VRR-NUC domain-containing protein and a nanobody, one mutant at a time

Our target is the VRR-NUC domain-containing protein, and the binder is a nanobody, numbered here straight along its chain rather than by an antibody scheme.

Target sequence: MLEKMIEQKLGEAVKAKRGMCLKQTGIKGIPDRMVLLHDGKIGFVEVKQKGKKPRVLQVFRMKQLELLGFKCFVLDDVEQIGGIIDAIQSS
Starting nanobody: EVQLVESGGGQVETGGSLRLSCQASGSTDDILSMAWFRQRPGKEREFVATILLLTGKITYGSSVKGRFTISRDNAKSTVYLQMNSLKPEDTAVYYCYANLGGSQSWGQGTQVTVSS

Co-folded model of the target and the binder:
Amino acid sequence: MLEKMIEQKLGEAVKAKRGMCLKQTGIKGIPDRMVLLHDGKIGFVEVKQKGKKPRVLQVFRMKQLELLGFKCFVLDDVEQIGGIIDAIQSS
Amino acid sequence: EVQLVESGGGQVETGGSLRLSCQASGSTDDILSMAWFRQRPGKEREFVATILLLTGKITYGSSVKGRFTISRDNAKSTVYLQMNSLKPEDTAVYYCYANLGGSQSWGQGTQVTVSS
Repeated sequence: MLEKMIEQKLGEAVKAKRGMCLKQTGIKGIPDRMVLLHDGKIGFVEVKQKGKKPRVLQVFRMKQLELLGFKCFVLDDVEQIGGIIDAIQSS
Repeated sequence: EVQLVESGGGQVETGGSLRLSCQASGSTDDILSMAWFRQRPGKEREFVATILLLTGKITYGSSVKGRFTISRDNAKSTVYLQMNSLKPEDTAVYYCYANLGGSQSWGQGTQVTVSS
């Protein structure tokens, strides 16, 4: 499945939960999507096509976000979307 | 590359307990966080628990909070899920997940069956 289709499915699932799925372009290597959910929950999602290797800067940025206490996920299959949203919504 | 192998699944009666293990091998120093997900029959995969390995921050899904406990070995190669007060609704295949910072790994899953 193409990365673009997975991104679209993520956006639809987040919207169905009345959340916001924002594209991130402010810092090089930051995960592509910031997911905002009810009760001020925030998580970061990197959408990848299976078999694609991450760039070193992407790995560094995800490490920074997790050191700040934010949940980060790699998403390469639509079957993972529901669980990832669940994880972001959880405390 | 990281390989994840779950174990400890099985059949147990309502109210019982099980302890799942997830052993990681390979480039385990690259793991940023580990989690448990589950897939109940006919349902989408859902979140159970996660631990951010760099900070120790733990999060639980609402359906398991207070009953399940995620923990890790000090050697950082194994993550556990202690499941107490089990209910038939906890019947599922439980999957271990690792975030490697831009890539991920999933285990093969272990079956947990809770009988009434």

The structures and the outcomes I describe are all computed; nobody has measured binding for any of these designs.

The first mutant carries L54W+G101L+S103R. The predicted affinity of this variant, set against the parent, comes out far behind, so the parent stays. In the parent, L54 in CDR2 lies against K63 and L67 on a target helix. In CDR3, G101 only grazes the target's P54, Q58, V59 and M62, while S103 rests on P54 in a target loop. With the three larger side chains, the model can't settle on a trustworthy placement. Added bulk is a likely problem, but we can't say which mutation brings it.

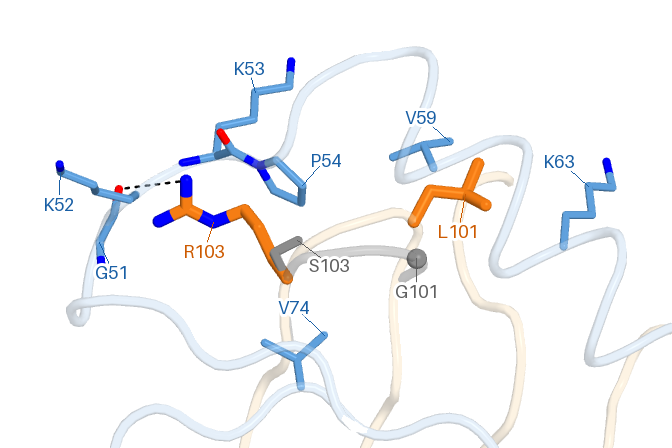
Close-up of G101L and S103R, old side chains gray, new ones orange and target residues blue, including P54, V59, K63 and V74. Dashes in these pictures mark polar contacts in a single prediction; some don't hold up in repeat predictions, and the text doesn't count them.

Next is G101D, alone. Relative to the parent, it is predicted to bind far worse, and it is dropped. The glycine has no side chain and makes only light contact with P54, Q58, V59 and M62. Aspartate adds both size and a negative charge beside the largely greasy V59 and M62, which may be why the model finds no reliable pose.

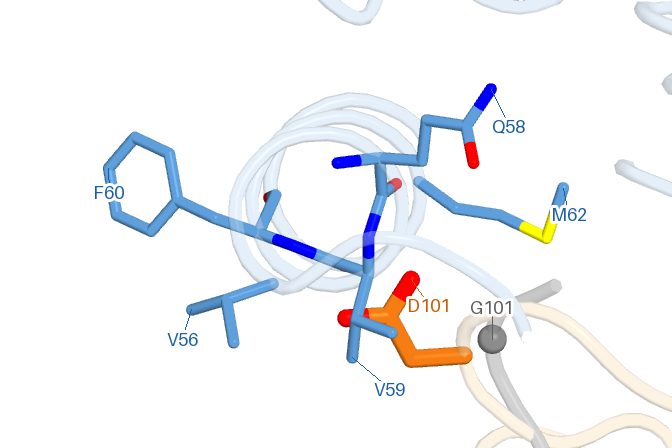
Close-up of G101D, laid onto the earlier design's pose, with target residues V56, Q58, V59, F60 and M62.

Now to CDR2, with L52Q. The predicted binding call against the target is a gain, and L52Q becomes part of the parent. The old leucine sits against G69, in a target loop. The new glutamine hydrogen-bonds to E66, lies against it as well, and makes another hydrogen bond to the backbone of F70. The binder's L32, in CDR1, also picks up contact with E66. A plausible reason is polarity: glutamine can hydrogen-bond to its surroundings here, and leucine's side chain can't.

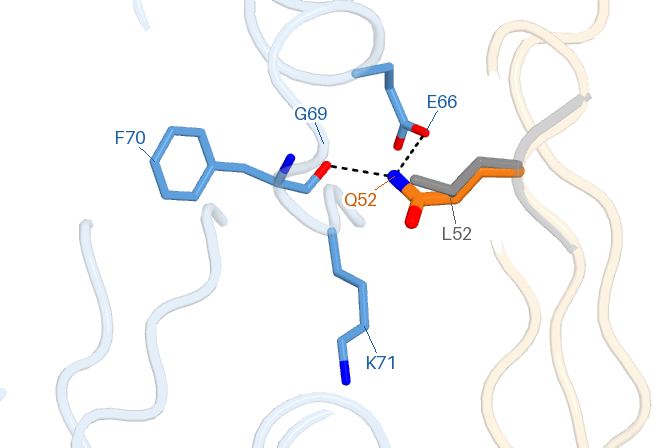
Close-up of L52Q with target residues E66, G69, F70 and K71.

Back to CDR3 for G101H. The binder bearing it is predicted to engage the target far less tightly than the parent does, so the glycine stays. Histidine replaces a residue that merely brushes P54, Q58, V59 and M62, and again no dependable pose comes out. The ring is much bulkier than glycine's lone hydrogen, and size alone could be the trouble.

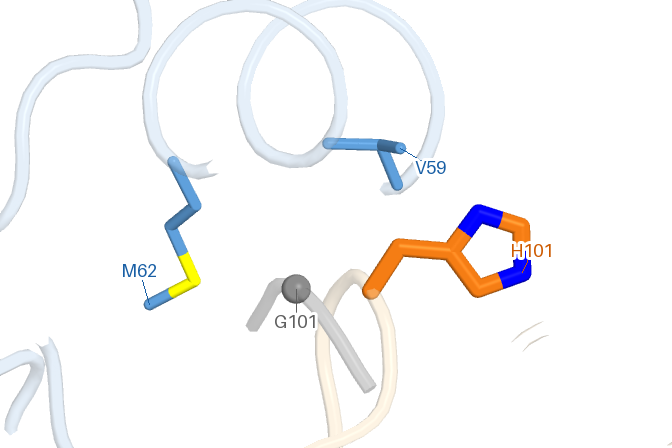
Close-up of G101H with target residues V59 and M62.

Two positions earlier in the same loop comes N99D. The modelled affinity of this variant, set against the parent, comes out far behind, and the parent is unchanged. N99 makes a side-chain hydrogen bond to the backbone of C72, on a target strand. Aspartate is almost the same size, but it swaps a neutral amide for a negative charge. That change may cost the hydrogen bond, though with no trusted pose we can't see it happen.

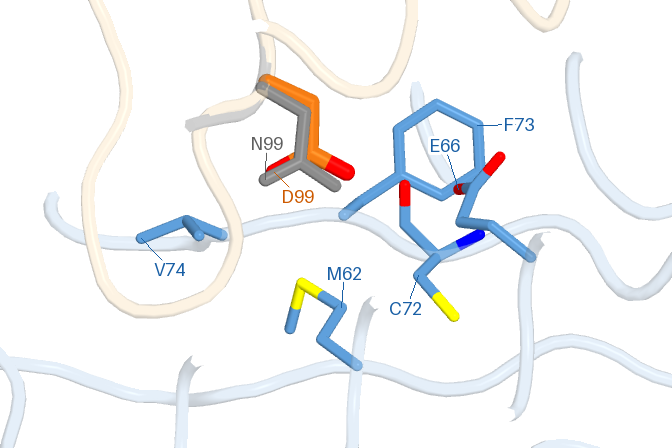
Close-up of N99D, laid onto the earlier design's pose, with target residues M62, E66, C72, F73 and V74.

Still in CDR3, the next mutant is Q104S. Relative to the parent, it is predicted to bind better, and it is carried forward. This one should surprise you. Q104 hydrogen-bonds to the backbone of V74 and to D76 and Q80, and it also lies against V74. Serine keeps only the contact with V74. On paper we have lost hydrogen bonds and gained nothing, so the contacts don't explain the improvement.

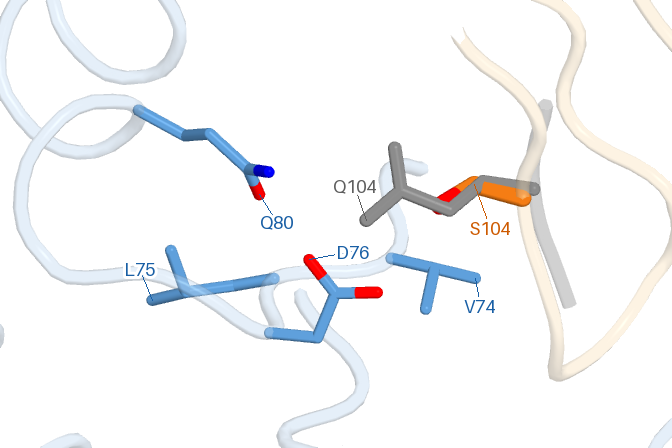
Close-up of Q104S with target residues V74, L75, D76 and Q80.

G101R puts a long, positively charged side chain at the glycine position. The predicted binding call against the target is a large loss, and the parent stands. The glycine's light touches on P54, Q58, V59 and M62 give way to a pose the model doesn't trust. Arginine is far larger than glycine, and bulk is the simplest inference.

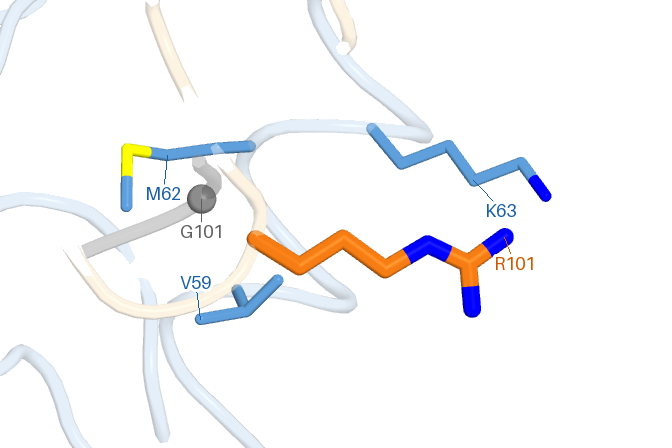
Close-up of G101R with target residues V59, M62 and K63.

With G101I, the same position receives a greasy side chain. The binder bearing it is expected to engage the target far less tightly than the parent does, and it is not kept. Isoleucine is a fair chemical match for V59 and M62, which the glycine only grazes, yet the model still finds no placement to rely on. So matching the grease isn't enough here, which again points to size.

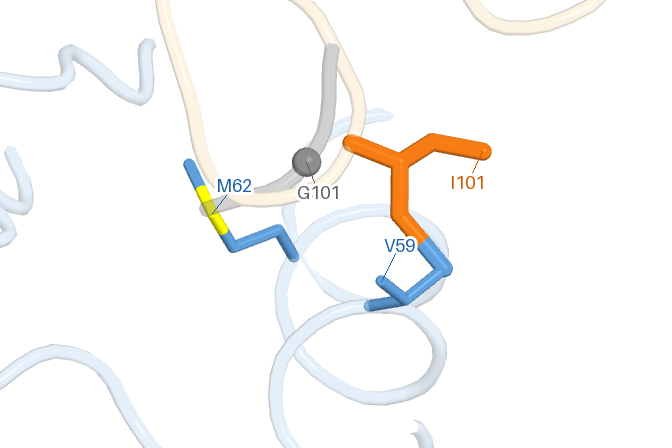
Close-up of G101I with target residues V59 and M62.

The next mutant combines S33F+G102A+S103D. The predicted affinity of this variant, set against the parent, comes out far behind, and all three mutations are dropped. In the parent, S33 in CDR1 lightly meets the target's E66 and C72. G102 grazes the target's E46, K48, P54, M62 and V74, and S103 rests on P54. The mutant brings in a large aromatic ring, a methyl group and a negative charge, and no confident arrangement survives. Any of the three could be responsible, and this mutant can't separate them.

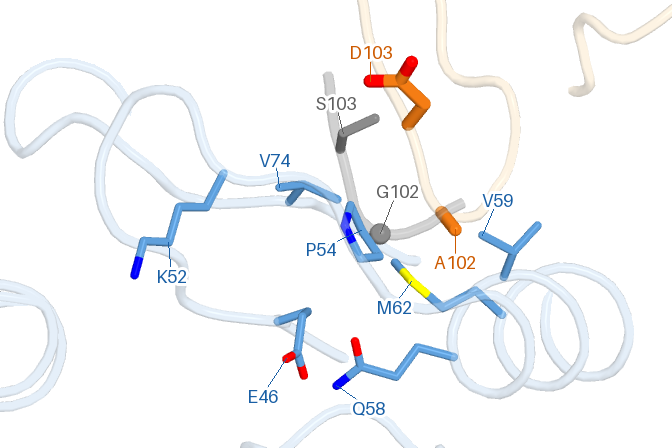
Close-up of G102A and S103D with target residues that include E46, P54, Q58, V59, M62 and V74.

Another triple follows: T28V+T55I+Y97M. Relative to the parent, it is predicted to bind better, and all three mutations are carried forward. Residue 28, in CDR1, has no lasting contact with the target before or after. In CDR2, I55 stays against L67, just as T55 did. In CDR3, M97 keeps the contact with F73 but gives up tyrosine's hydrogen bond to the backbone of V74. Elsewhere T59 gains a hydrogen bond to K71, K57 comes near that same lysine with like charge, and S104 loosens from V74. A greasier residue facing L67 is an attractive explanation, but this mutant alone can credit only the group.

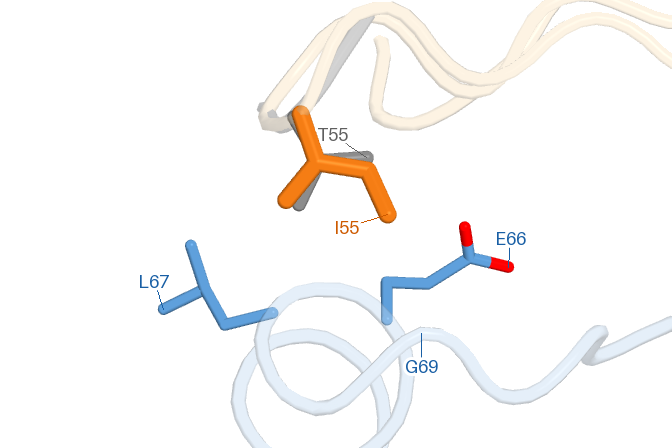
Close-up of T55I with target residues E66, L67 and G69.

S103T is a gentle change in CDR3. The predicted binding call against the target is no real change, and the parent keeps its serine. Both side chains rest on P54. Threonine adds one methyl group and keeps the hydroxyl, so a near tie is about what the chemistry would lead us to expect.

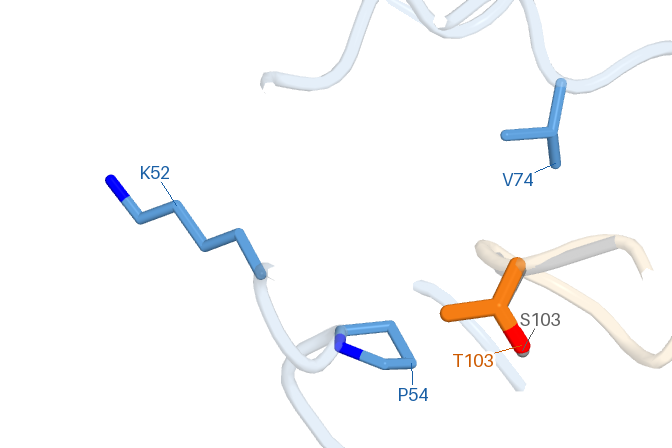
Close-up of S103T with target residues K52, P54 and V74.

I55T now reverses one member of that triple and leaves V28 and M97 in place. The binder bearing it is predicted to engage the target less tightly than the parent does, so isoleucine stays. T55 still touches L67, but L32 loses its contact with E66, and Q52 loses its hydrogen bond to E66. K57 also moves out of range of K71. The likely reason is that threonine offers L67 less greasy surface. Here we do have an isolated comparison, and it favors isoleucine at 55.

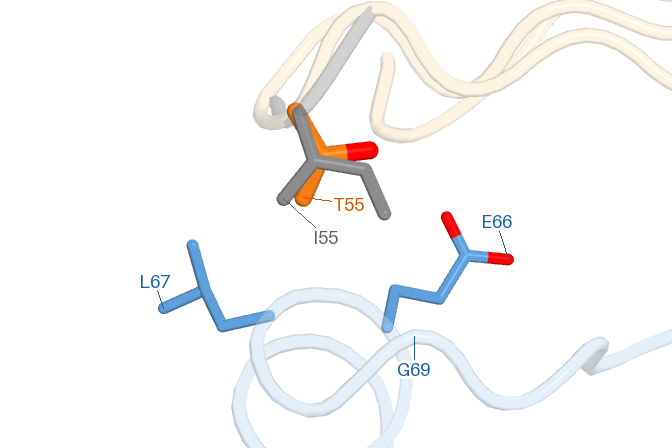
Close-up of I55T with target residues E66, L67 and G69.

At the position where serine replaced glutamine, the next mutant is S104R. The computed affinity of this variant, set against the parent, comes out far behind, and serine remains. S104 makes only slight contact with V74. Arginine is long and charged, and the model gives it no credible place. Its size and charge probably suit the surroundings of V74 poorly.

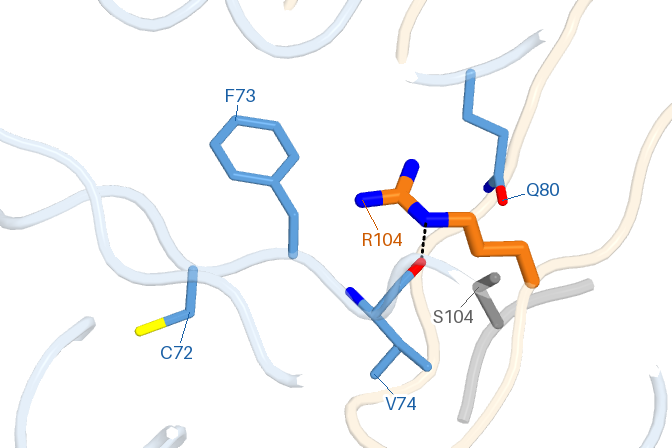
Close-up of S104R with target residues C72, F73, V74 and Q80.

G101R returns, this time in the newer parent. Relative to that parent, it is predicted to bind far worse, and it is dropped again. Now, though, there is a pose to look at. R101 lies against V59 and sits near the target's K63, positive beside positive. S104 gains a hydrogen bond to the backbone of V74, while S103 loses its contact with P54. The new contacts evidently don't pay for the change, and the bulk at 101 remains a likely cost.

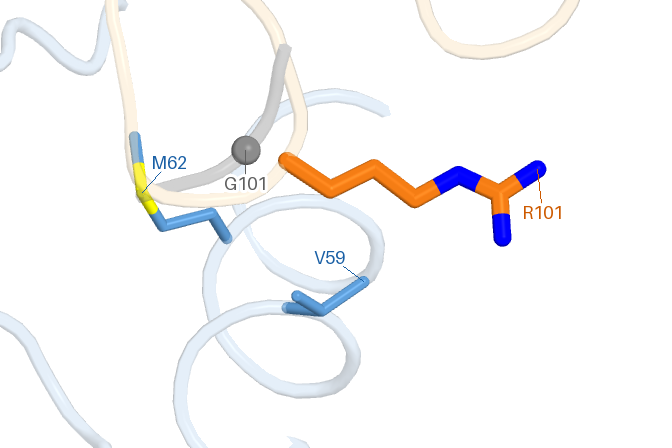
Close-up of G101R in the newer parent, with target residues V59 and M62.

S104A strips the hydroxyl from residue 104. The predicted binding call against the target is no real change, and the parent keeps serine. Alanine grazes V74 just as serine does. That hydroxyl makes no hydrogen bond to the target in the parent, so losing it should cost little.

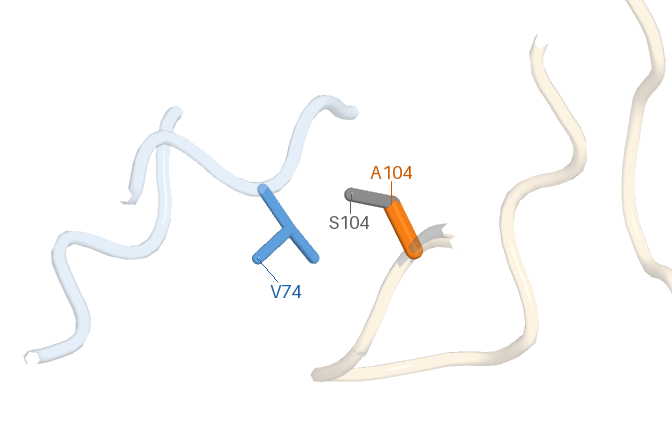
Close-up of S104A with target residue V74.

Back in CDR2, I55D places a charge where the isoleucine sits. The binder bearing it is predicted to engage the target far less tightly than the parent does, and isoleucine stays. D55 holds no steady contact with the target, so the packing against L67 is gone, and Q52 loses its hydrogen bond to E66 too. A negative charge is a poor partner for a leucine, which is probably the heart of it.

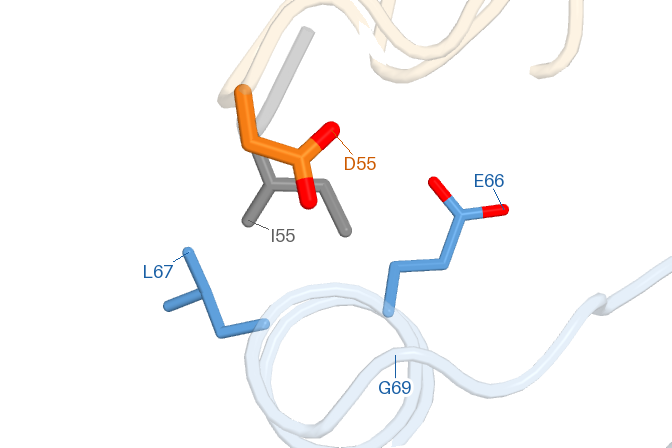
Close-up of I55D with target residues E66, L67 and G69.

N99D also gets a second hearing in the newer parent. The predicted affinity of this variant, set against the parent, comes out far behind, and asparagine is retained. In the parent N99 still hydrogen-bonds to the backbone of C72, and the aspartate version still has no trusted pose. The same inference holds: the neutral amide seems to suit this spot, and the negative charge does not.

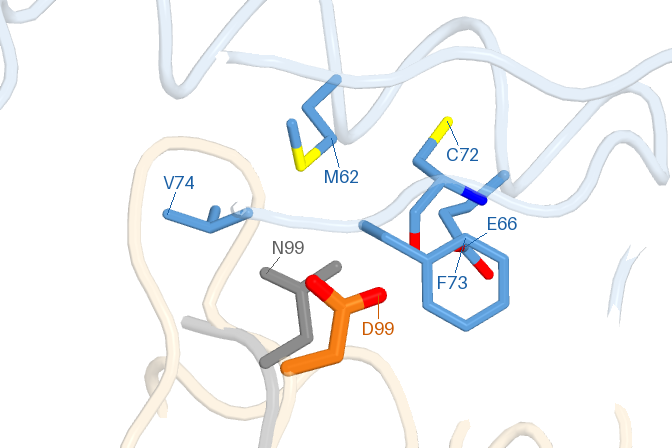
Close-up of N99D in the newer parent, laid onto the earlier design's pose, with target residues M62, E66, C72, F73 and V74.

Then I55P. Relative to the parent, it is predicted to bind far worse, and it is not adopted. The proline leaves L67 and only grazes E66, although Q52 gains some packing against E66. Proline is not charged, so charge can't be the complaint; the lost contact with L67 is the likelier one.

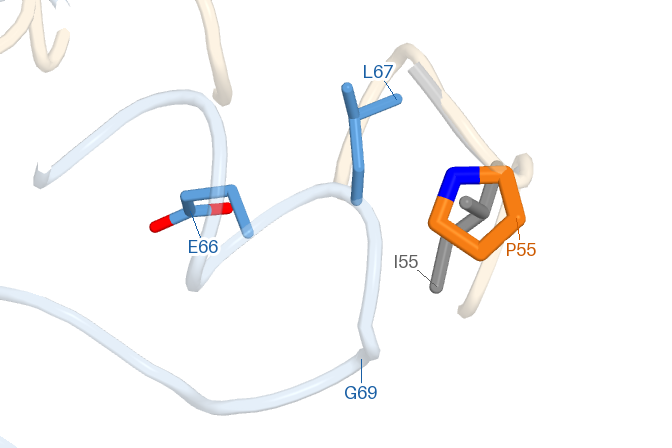
Close-up of I55P with target residues E66, L67 and G69.

That leaves the T28V+T55I+Y97M mutant, built on the earlier gains, as the best design overall. It differs from the start by T28V, L52Q, T55I, Y97M and Q104S, and it is predicted to bind far better than the start.

Final nanobody: EVQLVESGGGQVETGGSLRLSCQASGSVDDILSMAWFRQRPGKEREFVATIQLLIGKITYGSSVKGRFTISRDNAKSTVYLQMNSLKPEDTAVYYCMANLGGSSSWGQGTQVTVSS

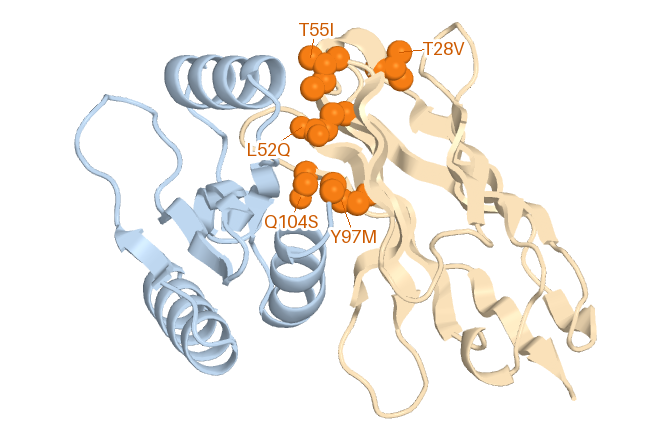
The whole final complex, target in pale blue and binder in pale orange, with the side chains that differ from the start as orange spheres.

So what does this target want from a binder? In CDR2, the predictions favor a polar, hydrogen-bonding side chain at 52, where glutamine reaches E66 and the backbone of F70. They favor a greasy, well-filled one at 55, facing L67: isoleucine comes out ahead of threonine, and far ahead of aspartate and proline. L54 lies against K63 and L67, which is reason enough to keep it, though its one replacement was tried only in company and proves little.

In CDR3, keep N99 for its hydrogen bond to the backbone of C72, and avoid aspartate there. Leave 101 as glycine: aspartate, histidine, arginine and isoleucine are each predicted to be far worse. At 103, a small hydroxyl residue against P54 is enough, with serine and threonine about equal. At 104 the predictions favor something small, serine or alanine, over arginine, and serine over glutamine, for reasons the contacts don't show. Methionine at 97 keeps its hold on F73, but neither it nor V28 has been tested alone, so treat both as passengers that may or may not be helping.

The framework contributes too. In the final model, R45 forms a salt bridge with E79, F47 lies against D86, A87 and S90, and W106 rests on Q80. None of these was varied, so the sensible course is to leave them alone.